# Tuning a nanobody against a Bacillaceae sulfurase-domain protein

The starting design was a 114-residue nanobody (VHH) modelled against a molybdenum cofactor sulfurase middle domain-containing protein from Bacillaceae, possibly just one domain of it. All structures and binding outcomes here were computed, not measured.

Target sequence: MLIGYMKKIVRHPVKSFYGESVQKSKIMEYGLYGDRSHAYLDEKRKGEFLTITQFPEMVRYKARFAGEEFMDEYPKVEIMTPEGKVADWKDEEIIKEIENKSKRKISTIEYSPSHVPLGSIAEEHI

Starting nanobody: QVQLVESGGGLVQAEGSLRLSCLVSGDVYRILQIGWYRQAPGKQREFVARIVRDVKIYYADSVRGRFTISKDNSKKTLYLQMGSLQPEDTAVYYCRLEDDDEYWGQGTQVTVSS

Predicted starting complex, target first:
């Protein structure tokens, strides 16, 4: 649920990657729009999130939303690698790079901007 | 504050079935993962099953084909349907939820007699 806007903030489109500075962001019930909405999963650990524990170099990858923010879908997520390559966060070469450096089999997952699954308490009490 | 309350444990004969429930209460705005773990006496807690972001389901190899994880968002409840139970499944079963923080339930005892 959209609550308002903030200015000059840092948000993280991809969990454990370096974030982006933005002039404003929608404020949702869970926090900033799209914050940690995208993640890599470690298939060797049965879908635990890939984090700096398994792949310390993650802090050197930068992620940003590239496009207009909608309530029913996220804009494209662009990654800048430590070497400066820019690509989509699900780009086949990026996935191979991450797998090679981390020695993990990974998959991708994202949260819907408008859906609040198990544990939602969006309804208000009177 | 988030609370997880497991129920449905008990004593059951080998080859029997049980259904565990985990009720999620409190202010949970977004769930990244939710699942089941278990701990047998003298052993480390081990992964059983999880749901990641409502879309991906994972099982430990030891329970795949016998256990089914599911949830009901309207009831804020996670389930574990356990079939073909064996004495080796005897353990305390815990519900785990991750949003920005990690939460655990108090556990429910499952005892499978031979």
């Amino acid at each position: 649920m959209l609550i308002g806007y903030m200015k000059k903030i840092v948000r993280h489109p991809v969990k454990s990657f370096y974030g982006e500075s933005v002039q404003k962001s929608k404020i949702m019930e869970y926090g900033l729009y799209g914050d940690r909405s995208h993640a890599y999963l470690d298939e060797k650990r049965k879908g635990e999130f890939l984090t700096i524990t398994q792949f310390p170099e993650m802090v050197r990858y930068k992620a940003r939303f590239a496009g207009e923010e909608f309530m029913d879908e996220y804009p494209k997520v662009e990654i800048m690698t430590p070497e400066g390559k820019v690509a989509d966060w699900k780009d086949e070469e990026i996935i191979k790079e991450i797998e090679n450096k981390s020695k993990r089999k990974i998959s991708t997952i994202e949260y819907s901007p408008s859906h609040v699954p198990l544990g939602s308490i969006a309804e208000e009490h009177i | 504050q988030v609370q997880l309350v497991e129920s449905g444990g008990g004593l059951v004969q080998a080859e029997g079935s049980l259904r565990l429930s985990c009720l999620v209460s409190g202010d949970v705005y977004r769930i990244l993962q939710i699942g089941w773990y278990r701990q047998a006496p003298g052993k480390q807690r081990e992964f059983v099953a999880r749901i990641v972001r409502d879309v991906k389901i994972y099982y430990a190899d030891s329970v795949r084909g016998r256990f089914t994880i599911s949830k009901d968002n309207s009831k804020k409840t996670l389930y574990l349907q356990m079939g073909s139970l064996q004495p080796e499944d005897t353990a305390v079963y815990y519900c785990r939820l991750e949003d920005d923080d990690e939460y655990w339930g108090q556990g429910t005892q499952v005892t499978v007699s031979s």

Numbering is sequential along each chain rather than by an antibody scheme. The nanobody's CDR1 lay against target Tyr30, Phe49 and Leu118, while CDR2 covered the strand residues Leu41 and Ile109 and reached the target loop from Glu43 to Phe49. Binder Gln33, Tyr37, Arg50 and Arg96 converged on target Glu48. Each variant was built from, and compared with, the best design so far, called the parent sequence.

## 1. V28S/R53D/Y58N

V28S/R53D/Y58N sharply worsened predicted affinity and gave no reliable pose. In the parent, binder Val28 only grazed the target, but Arg53 hydrogen-bonded to the backbone of target Arg36 and Ser37, and Tyr58 to target Glu43. Shortening two well-connected CDR2 side chains, one with a charge reversal, probably cost too much.

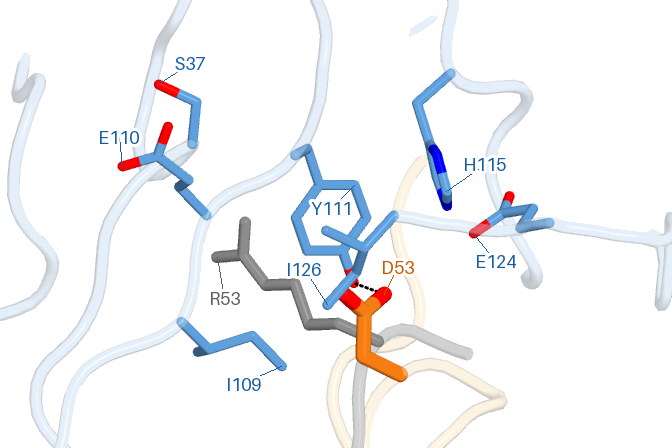
R53D near target Ser37, Ile109 and Tyr111, with the old side chain gray, the new one orange and target residues blue. These views use one predicted model apiece and draw its polar contacts as dashes; the text follows the consensus of the predictions, so the two can differ.

## 2. Y29R/R96K

For Y29R/R96K, predicted affinity held about steady, and the parent was kept. In CDR1, Arg29 retained packing on target Tyr30 but gave up the tyrosine's contacts with Glu29 and Ile121. In CDR3, Lys96 lost the arginine's salt bridge to target Glu48. Neither the aromatic ring nor that bridge appeared essential.

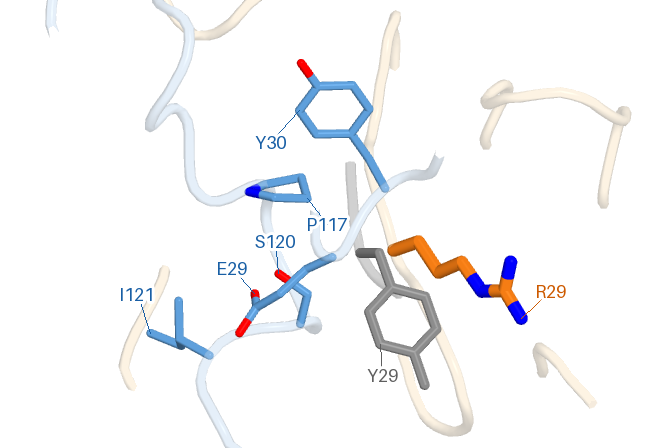
Y29R beside target Glu29, Tyr30 and Ile121.

## 3. Q33Y/I34Y/K56N

Q33Y/I34Y/K56N was predicted to be strongly affinity-lowering, with no trustworthy pose. Binder Gln33 had hydrogen-bonded to target Glu48, and Lys56 to target Ser107 and the Thr108 backbone, while Ile34 had scarcely made contact. Two new rings may have crowded CDR1, and asparagine lacks lysine's reach.

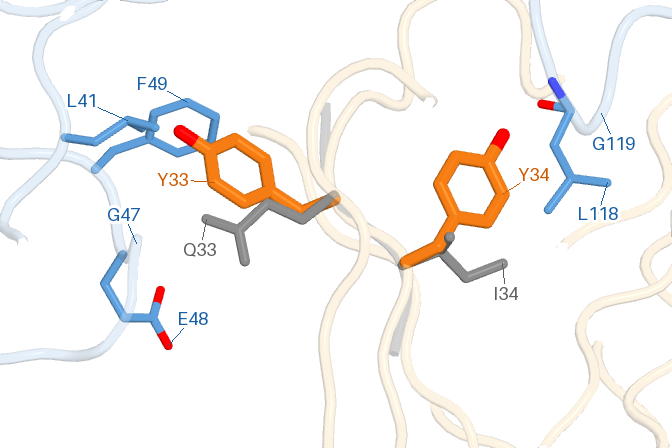
Q33Y and I34Y, laid onto the earlier design's pose, with target Glu48, Phe49 and Leu118.

## 4. Y29A/R53M

The computed outcome of Y29A/R53M was a large improvement, and it became the parent sequence. Binder Ala29 only brushed target Tyr30 and Pro117. Met53 gave up arginine's backbone hydrogen bonds but kept its packing on target Ser37, Ile109 and Tyr111, adding Phe49 and Glu110. A flexible, nonpolar side chain plausibly suited this partly aromatic patch, although the alanine may also have contributed.

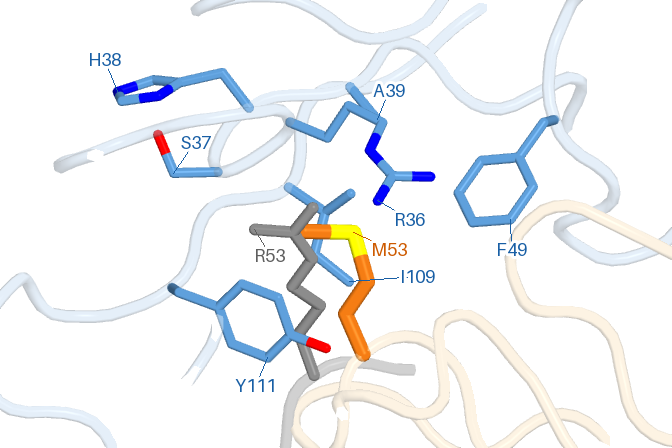
R53M among target Ser37, Phe49, Ile109 and Tyr111.

## 5. I51L/V52P/D99G

The I51L/V52P/D99G mutant was expected to bind much as the parent did, and was not carried forward. In CDR2, Pro52 reproduced valine's packing on target Leu41, Phe49 and Ile109, suggesting that another compact hydrophobe could serve. Binder position 51 made no steady contact with either side chain, and position 99 stayed at the margin of target Arg36.

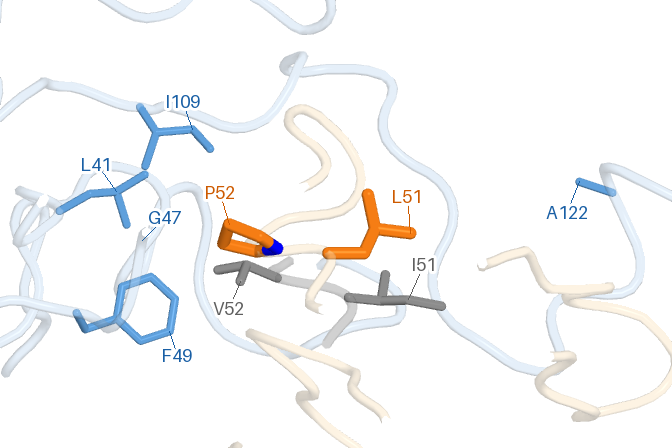
V52P and I51L with target Leu41, Phe49 and Ile109.

## 6. Q33S/Y58P

With Q33S/Y58P in place, the nanobody was predicted to bind more loosely. Binder Ser33 still met target Phe49 but lost the hydrogen bond to Glu48. Binder Tyr58 had rested on target Leu41, Glu43, Lys46 and Gly47, hydrogen-bonding to Glu43; proline merely grazed Lys46. Both replacements seemed too short to reach their polar partners.

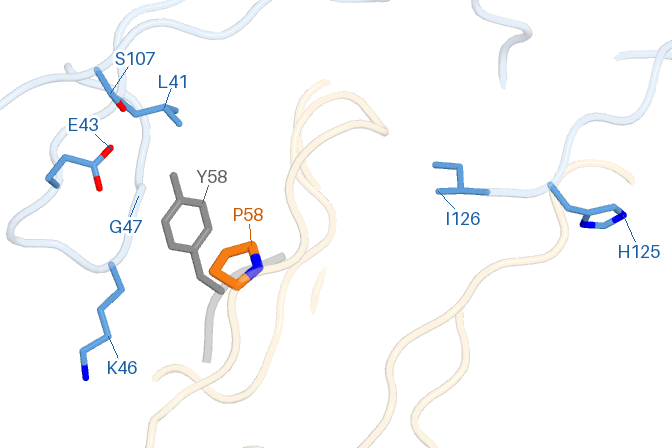
Y58P facing target Leu41, Glu43, Lys46 and Gly47.

## 7. R50E/Y58A

R50E/Y58A greatly worsened modelled affinity, leaving no dependable pose. In CDR2, Arg50 had formed a salt bridge with target Glu48 and hydrogen bonds to the backbone of target Arg45 and Lys46. Glutamate cannot donate those bonds and would be expected to repel Glu48, while Ala58 removed the ring lying on the same loop.

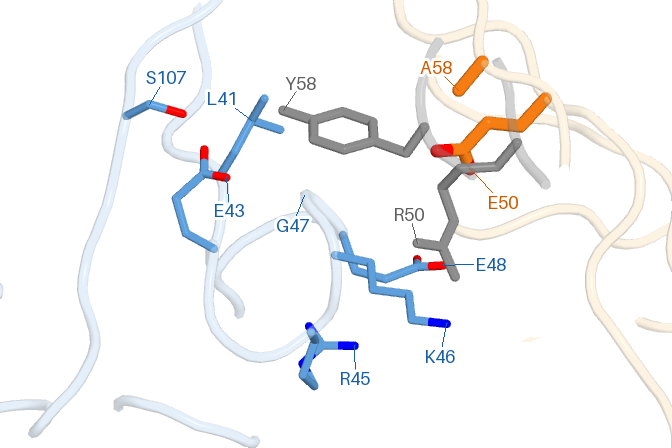
Y58A and R50E along target Glu43, Arg45, Lys46 and Glu48.

## 8. I31L/I57M/Y58S

For I31L/I57M/Y58S, predicted affinity declined, and the pose shifted. Binder Leu31 lost a backbone hydrogen bond to target Tyr111, Met57 lost isoleucine's packing and backbone pairing, and Ser58 kept only a glancing contact with target Lys46. New salt bridges from binder Lys56 to target Glu43 and from binder Asp99 to target Arg36 apparently did not compensate.

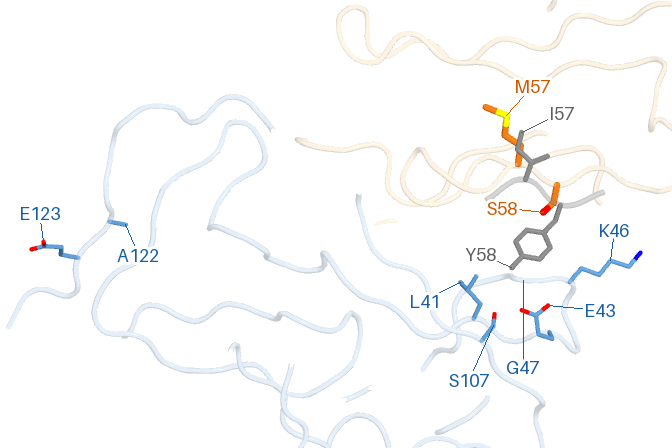
Y58S and I57M with target Glu43, Lys46, Ala122 and Glu123.

## 9. Q33M/V55G/D99S

Q33M/V55G/D99S was affinity-lowering in the prediction. Binder Met33 preserved packing on target Phe49 but could not replace glutamine's hydrogen bond to Glu48. Gly55 removed the CDR2 side chain that had rested on target Ile109. Binder Asp99 had hardly made contact, so the first two mutations were the likelier causes.

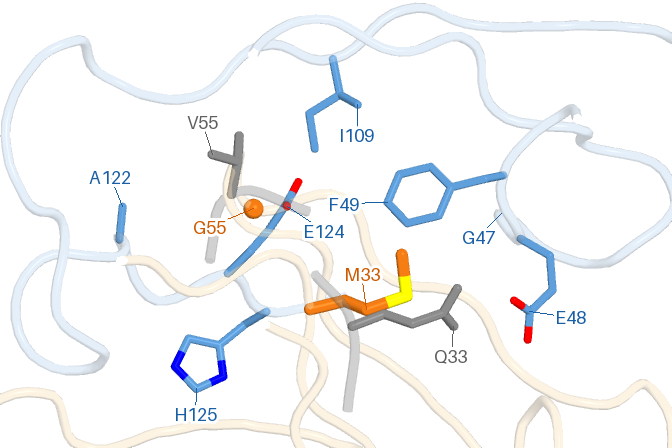
Q33M and V55G near target Glu48, Phe49 and Ile109.

## 10. V52I/D54E/Y58L

The predicted outcome of V52I/D54E/Y58L was a loss of affinity. Binder Ile52 kept valine's partners, and Glu54 packed on target Tyr111 in place of His115. Leu58 only skimmed target Lys46 and Gly47, with no hydroxyl to offer Glu43. The pose moved, and binder Asp61 lost its salt bridge to target Lys46.

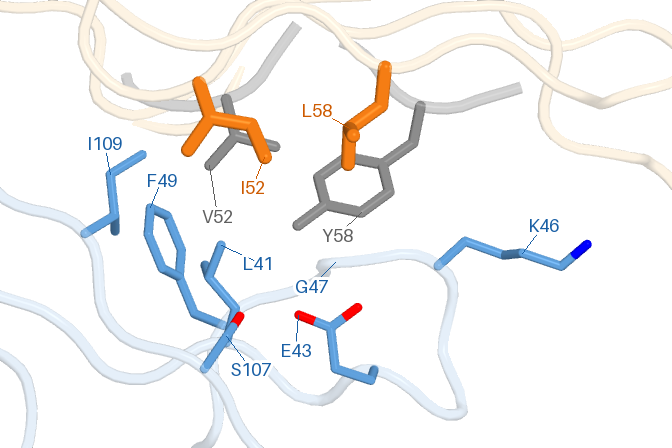
Y58L and V52I with target Leu41, Glu43, Lys46 and Phe49.

## 11. Y58L/D100N

The Y58L/D100N mutant was expected to bind far less avidly than the parent. Binder Leu58 packed only on target Gly47, and in CDR3, Asn100 reduced a salt bridge with target Arg36 to a hydrogen bond. With both leucine variants faring poorly, hydrophobicity alone seemed no substitute for tyrosine's flat ring and hydroxyl.

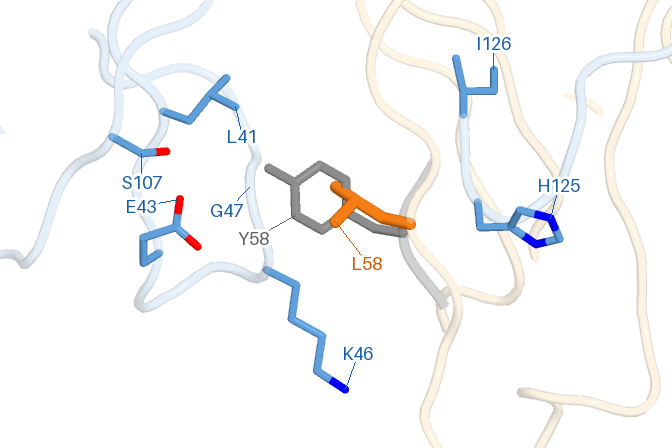
Y58L opposite target Leu41, Glu43 and Gly47.

## 12. R30Q/D100L

Carrying R30Q/D100L, the nanobody bound more loosely in the model. Binder Gln30 kept the hydrogen bond to the target Asp35 backbone and packing on Tyr30 and Tyr111, but lost contact with Arg36 and Pro117. Binder Leu100 traded a salt bridge with target Arg36 for simple packing. Removing the like-charge pairing of binder Arg30 with target Arg36 did not appear to offset these losses.

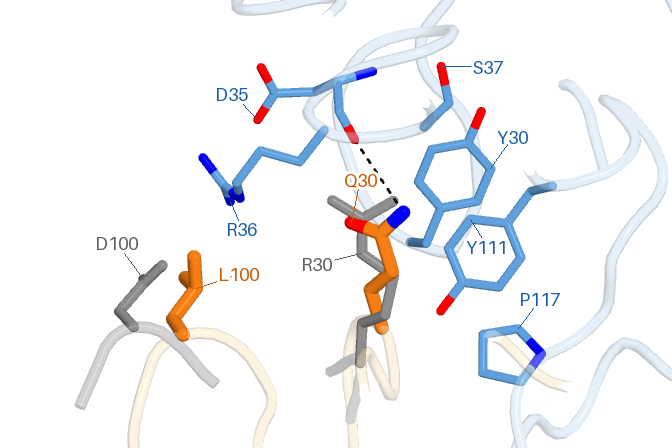
R30Q and D100L around target Tyr30, Asp35, Arg36 and Tyr111.

## 13. L32T/Y58S

L32T/Y58S worsened predicted affinity severely, and no convincing pose emerged. In CDR1, Leu32 had packed on target Lys15 and Phe49, a role for which threonine is shorter and more polar. Together with the loss of the binder's Tyr58 ring, this probably loosened two parts of the interface at once.

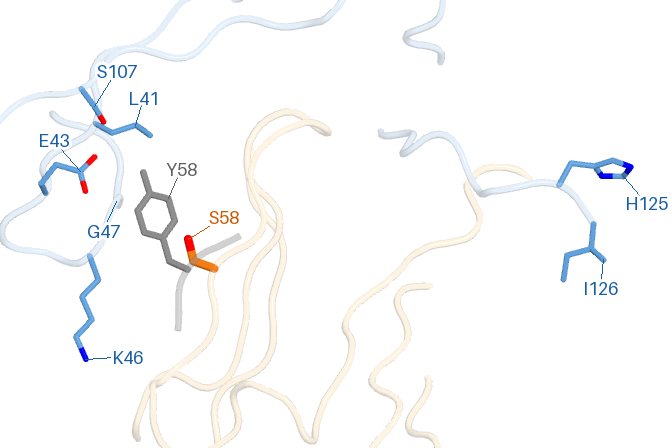
Y58S near target Leu41, Glu43, Lys46 and Gly47.

## 14. R30L/R50Y

For R30L/R50Y, computed affinity declined steeply. Binder Leu30 still packed on target Tyr30 and Tyr111 but lost the hydrogen bond to the Asp35 backbone. Binder Tyr50 hydrogen-bonded to target Glu48 and the Lys46 backbone, yet could form no salt bridge, and framework Tyr37 and Phe47 lost their contacts with that loop. Neutral hydrogen bonds may have been an inadequate replacement for the charge at position 50.

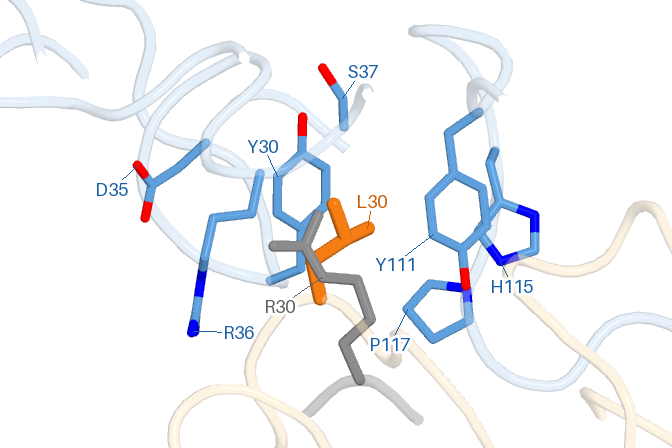
R30L among target Tyr30, Asp35, Ser37 and Tyr111.

## 15. R50I/E98I

R50I/E98I came out as affinity-lowering in the model. Binder Ile50 had none of arginine's polar bonds and barely reached target Lys46 and Glu48. In CDR3, Ile98 removed a like charge near target Glu48, but also a salt bridge to Lys15 and packing on Phe49. Nonpolar side chains seemed poorly matched to these charged surroundings.

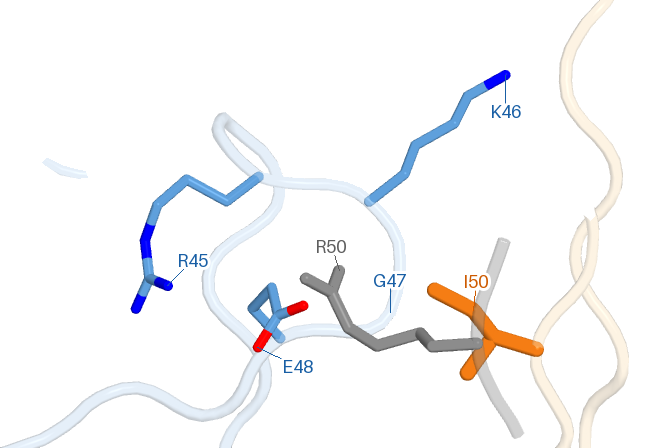
R50I facing target Arg45, Lys46, Gly47 and Glu48.

## 16. Q33M/V55G/E98D

The modelled outcome of Q33M/V55G/E98D was weaker binding. Binder Met33 packed on target Glu48 and Phe49 without a hydrogen bond, and Gly55 again left target Ile109. The shorter binder Asp98 lost its contacts with target Lys15 and Phe49 while keeping a negative charge near Glu48. A second setback cast further suspicion on the Q33M/V55G pair, without separating the two.

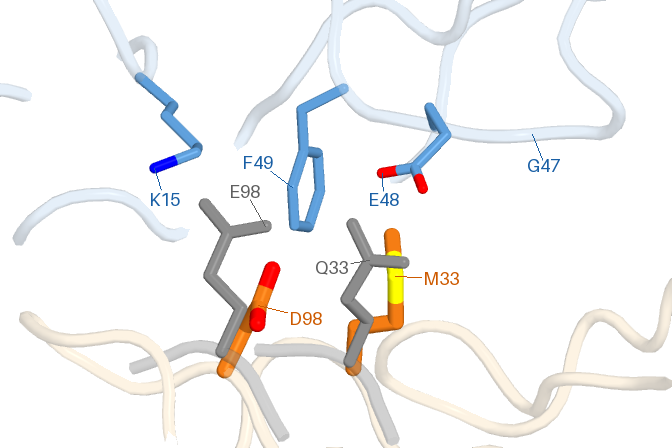
Q33M and E98D with target Lys15, Glu48 and Phe49.

## 17. A29D/R30H/I34L

The A29D/R30H/I34L mutant was expected to bind more avidly, and it became the parent sequence. Binder Asp29 formed a salt bridge with target Arg36, which lost its bridge to binder Asp100. His30 kept the hydrogen bond to the target Asp35 backbone, gained one to His115 and bonded through its own backbone to Tyr111. Binder Leu34, like isoleucine, made no steady contact. Replacing a positive charge near target Arg36 with a negative one offers a plausible explanation, though no mutation was tested alone.

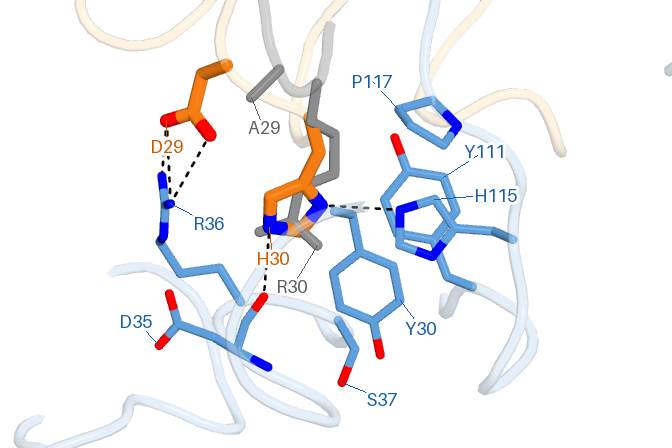
R30H and A29D beside target Tyr30, Asp35, Arg36 and His115.

## 18. D29S/H30R/Q33R

With D29S/H30R/Q33R introduced, the nanobody was predicted to bind much more loosely. Binder Ser29 lost the salt bridge to target Arg36, while Arg30 restored the like-charge pairing and lost the bond to target His115. Binder Arg33 kept the hydrogen bond that Gln33 made to the target Gly47 backbone in this parent, and added a salt bridge to Glu48. That addition did not rescue the variant, consistent with the charge pattern around target Arg36 mattering.

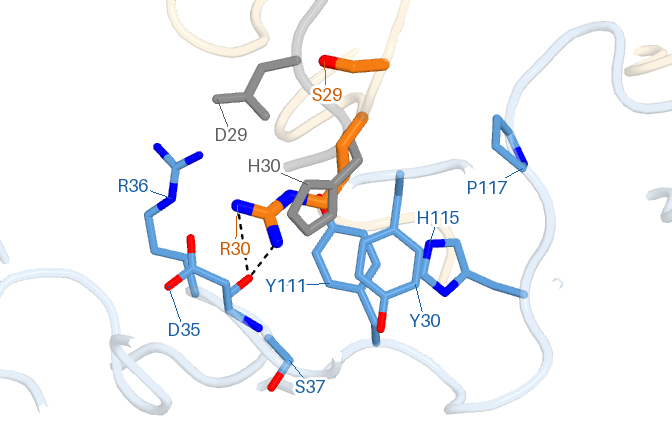
H30R and D29S near target Tyr30, Asp35, Arg36 and His115.

## 19. H30T/Q33I/Y58T

H30T/Q33I/Y58T greatly worsened predicted affinity. Binder Thr30 lost the hydrogen bonds to target Asp35 and His115, Ile33 kept its packing but lost the bond to the target Gly47 backbone, and Thr58 made no steady contact. These short, branched side chains apparently could not stand in for the polar groups they replaced.

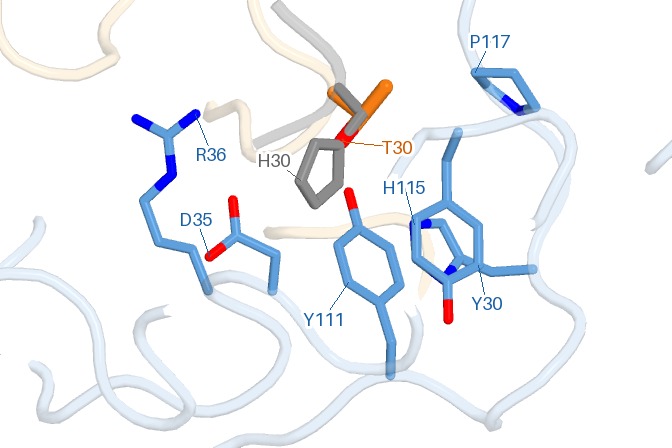
H30T with target Tyr30, Asp35, Tyr111 and His115.

## The final design

Variant 17 was the best overall, differing from the start by Y29D/R30H/I34L/R53M. Its predicted binding was far better than the starting design's, with moderate confidence in the modelled interface.

Final nanobody: QVQLVESGGGLVQAEGSLRLSCLVSGDVDHILQLGWYRQAPGKQREFVARIVMDVKIYYADSVRGRFTISKDNSKKTLYLQMGSLQPEDTAVYYCRLEDDDEYWGQGTQVTVSS

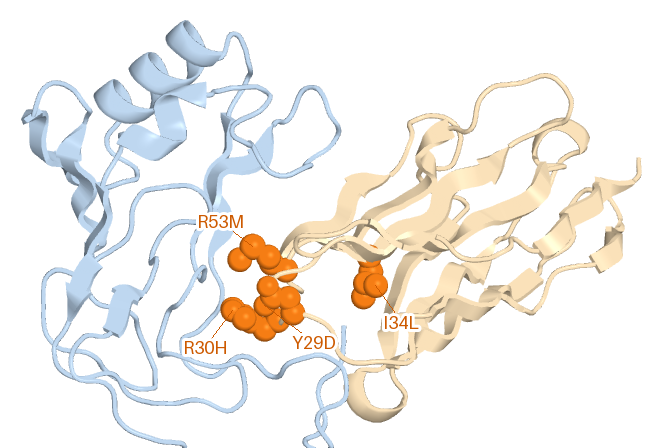
The whole final complex, with the target pale blue, the binder pale orange and the side chains that differ from the start as orange spheres.

## What this target wants from a binder

At the target loop from Glu43 to Phe49, the predictions favored binder Arg50 for its charge and backbone hydrogen bonds, Tyr58 for its ring and hydroxyl, and Gln33 for combined packing and hydrogen bonding. Every variant replacing one of these fared worse, although always with other mutations present.

Over target Leu41, Phe49, Ile109 and Tyr111, they favored nonpolar CDR2 side chains: a compact valine or proline at 52, methionine at 53 and valine at 55. Near target Arg36 and His115, they favored an acidic binder residue at 29 beside histidine at 30.

The predictions argued against acids at binder positions 50 and 53, glycine at 55, small or aliphatic replacements at 58, and a return to arginine at 30. An extra salt bridge was no guarantee of improvement when established contacts were lost elsewhere.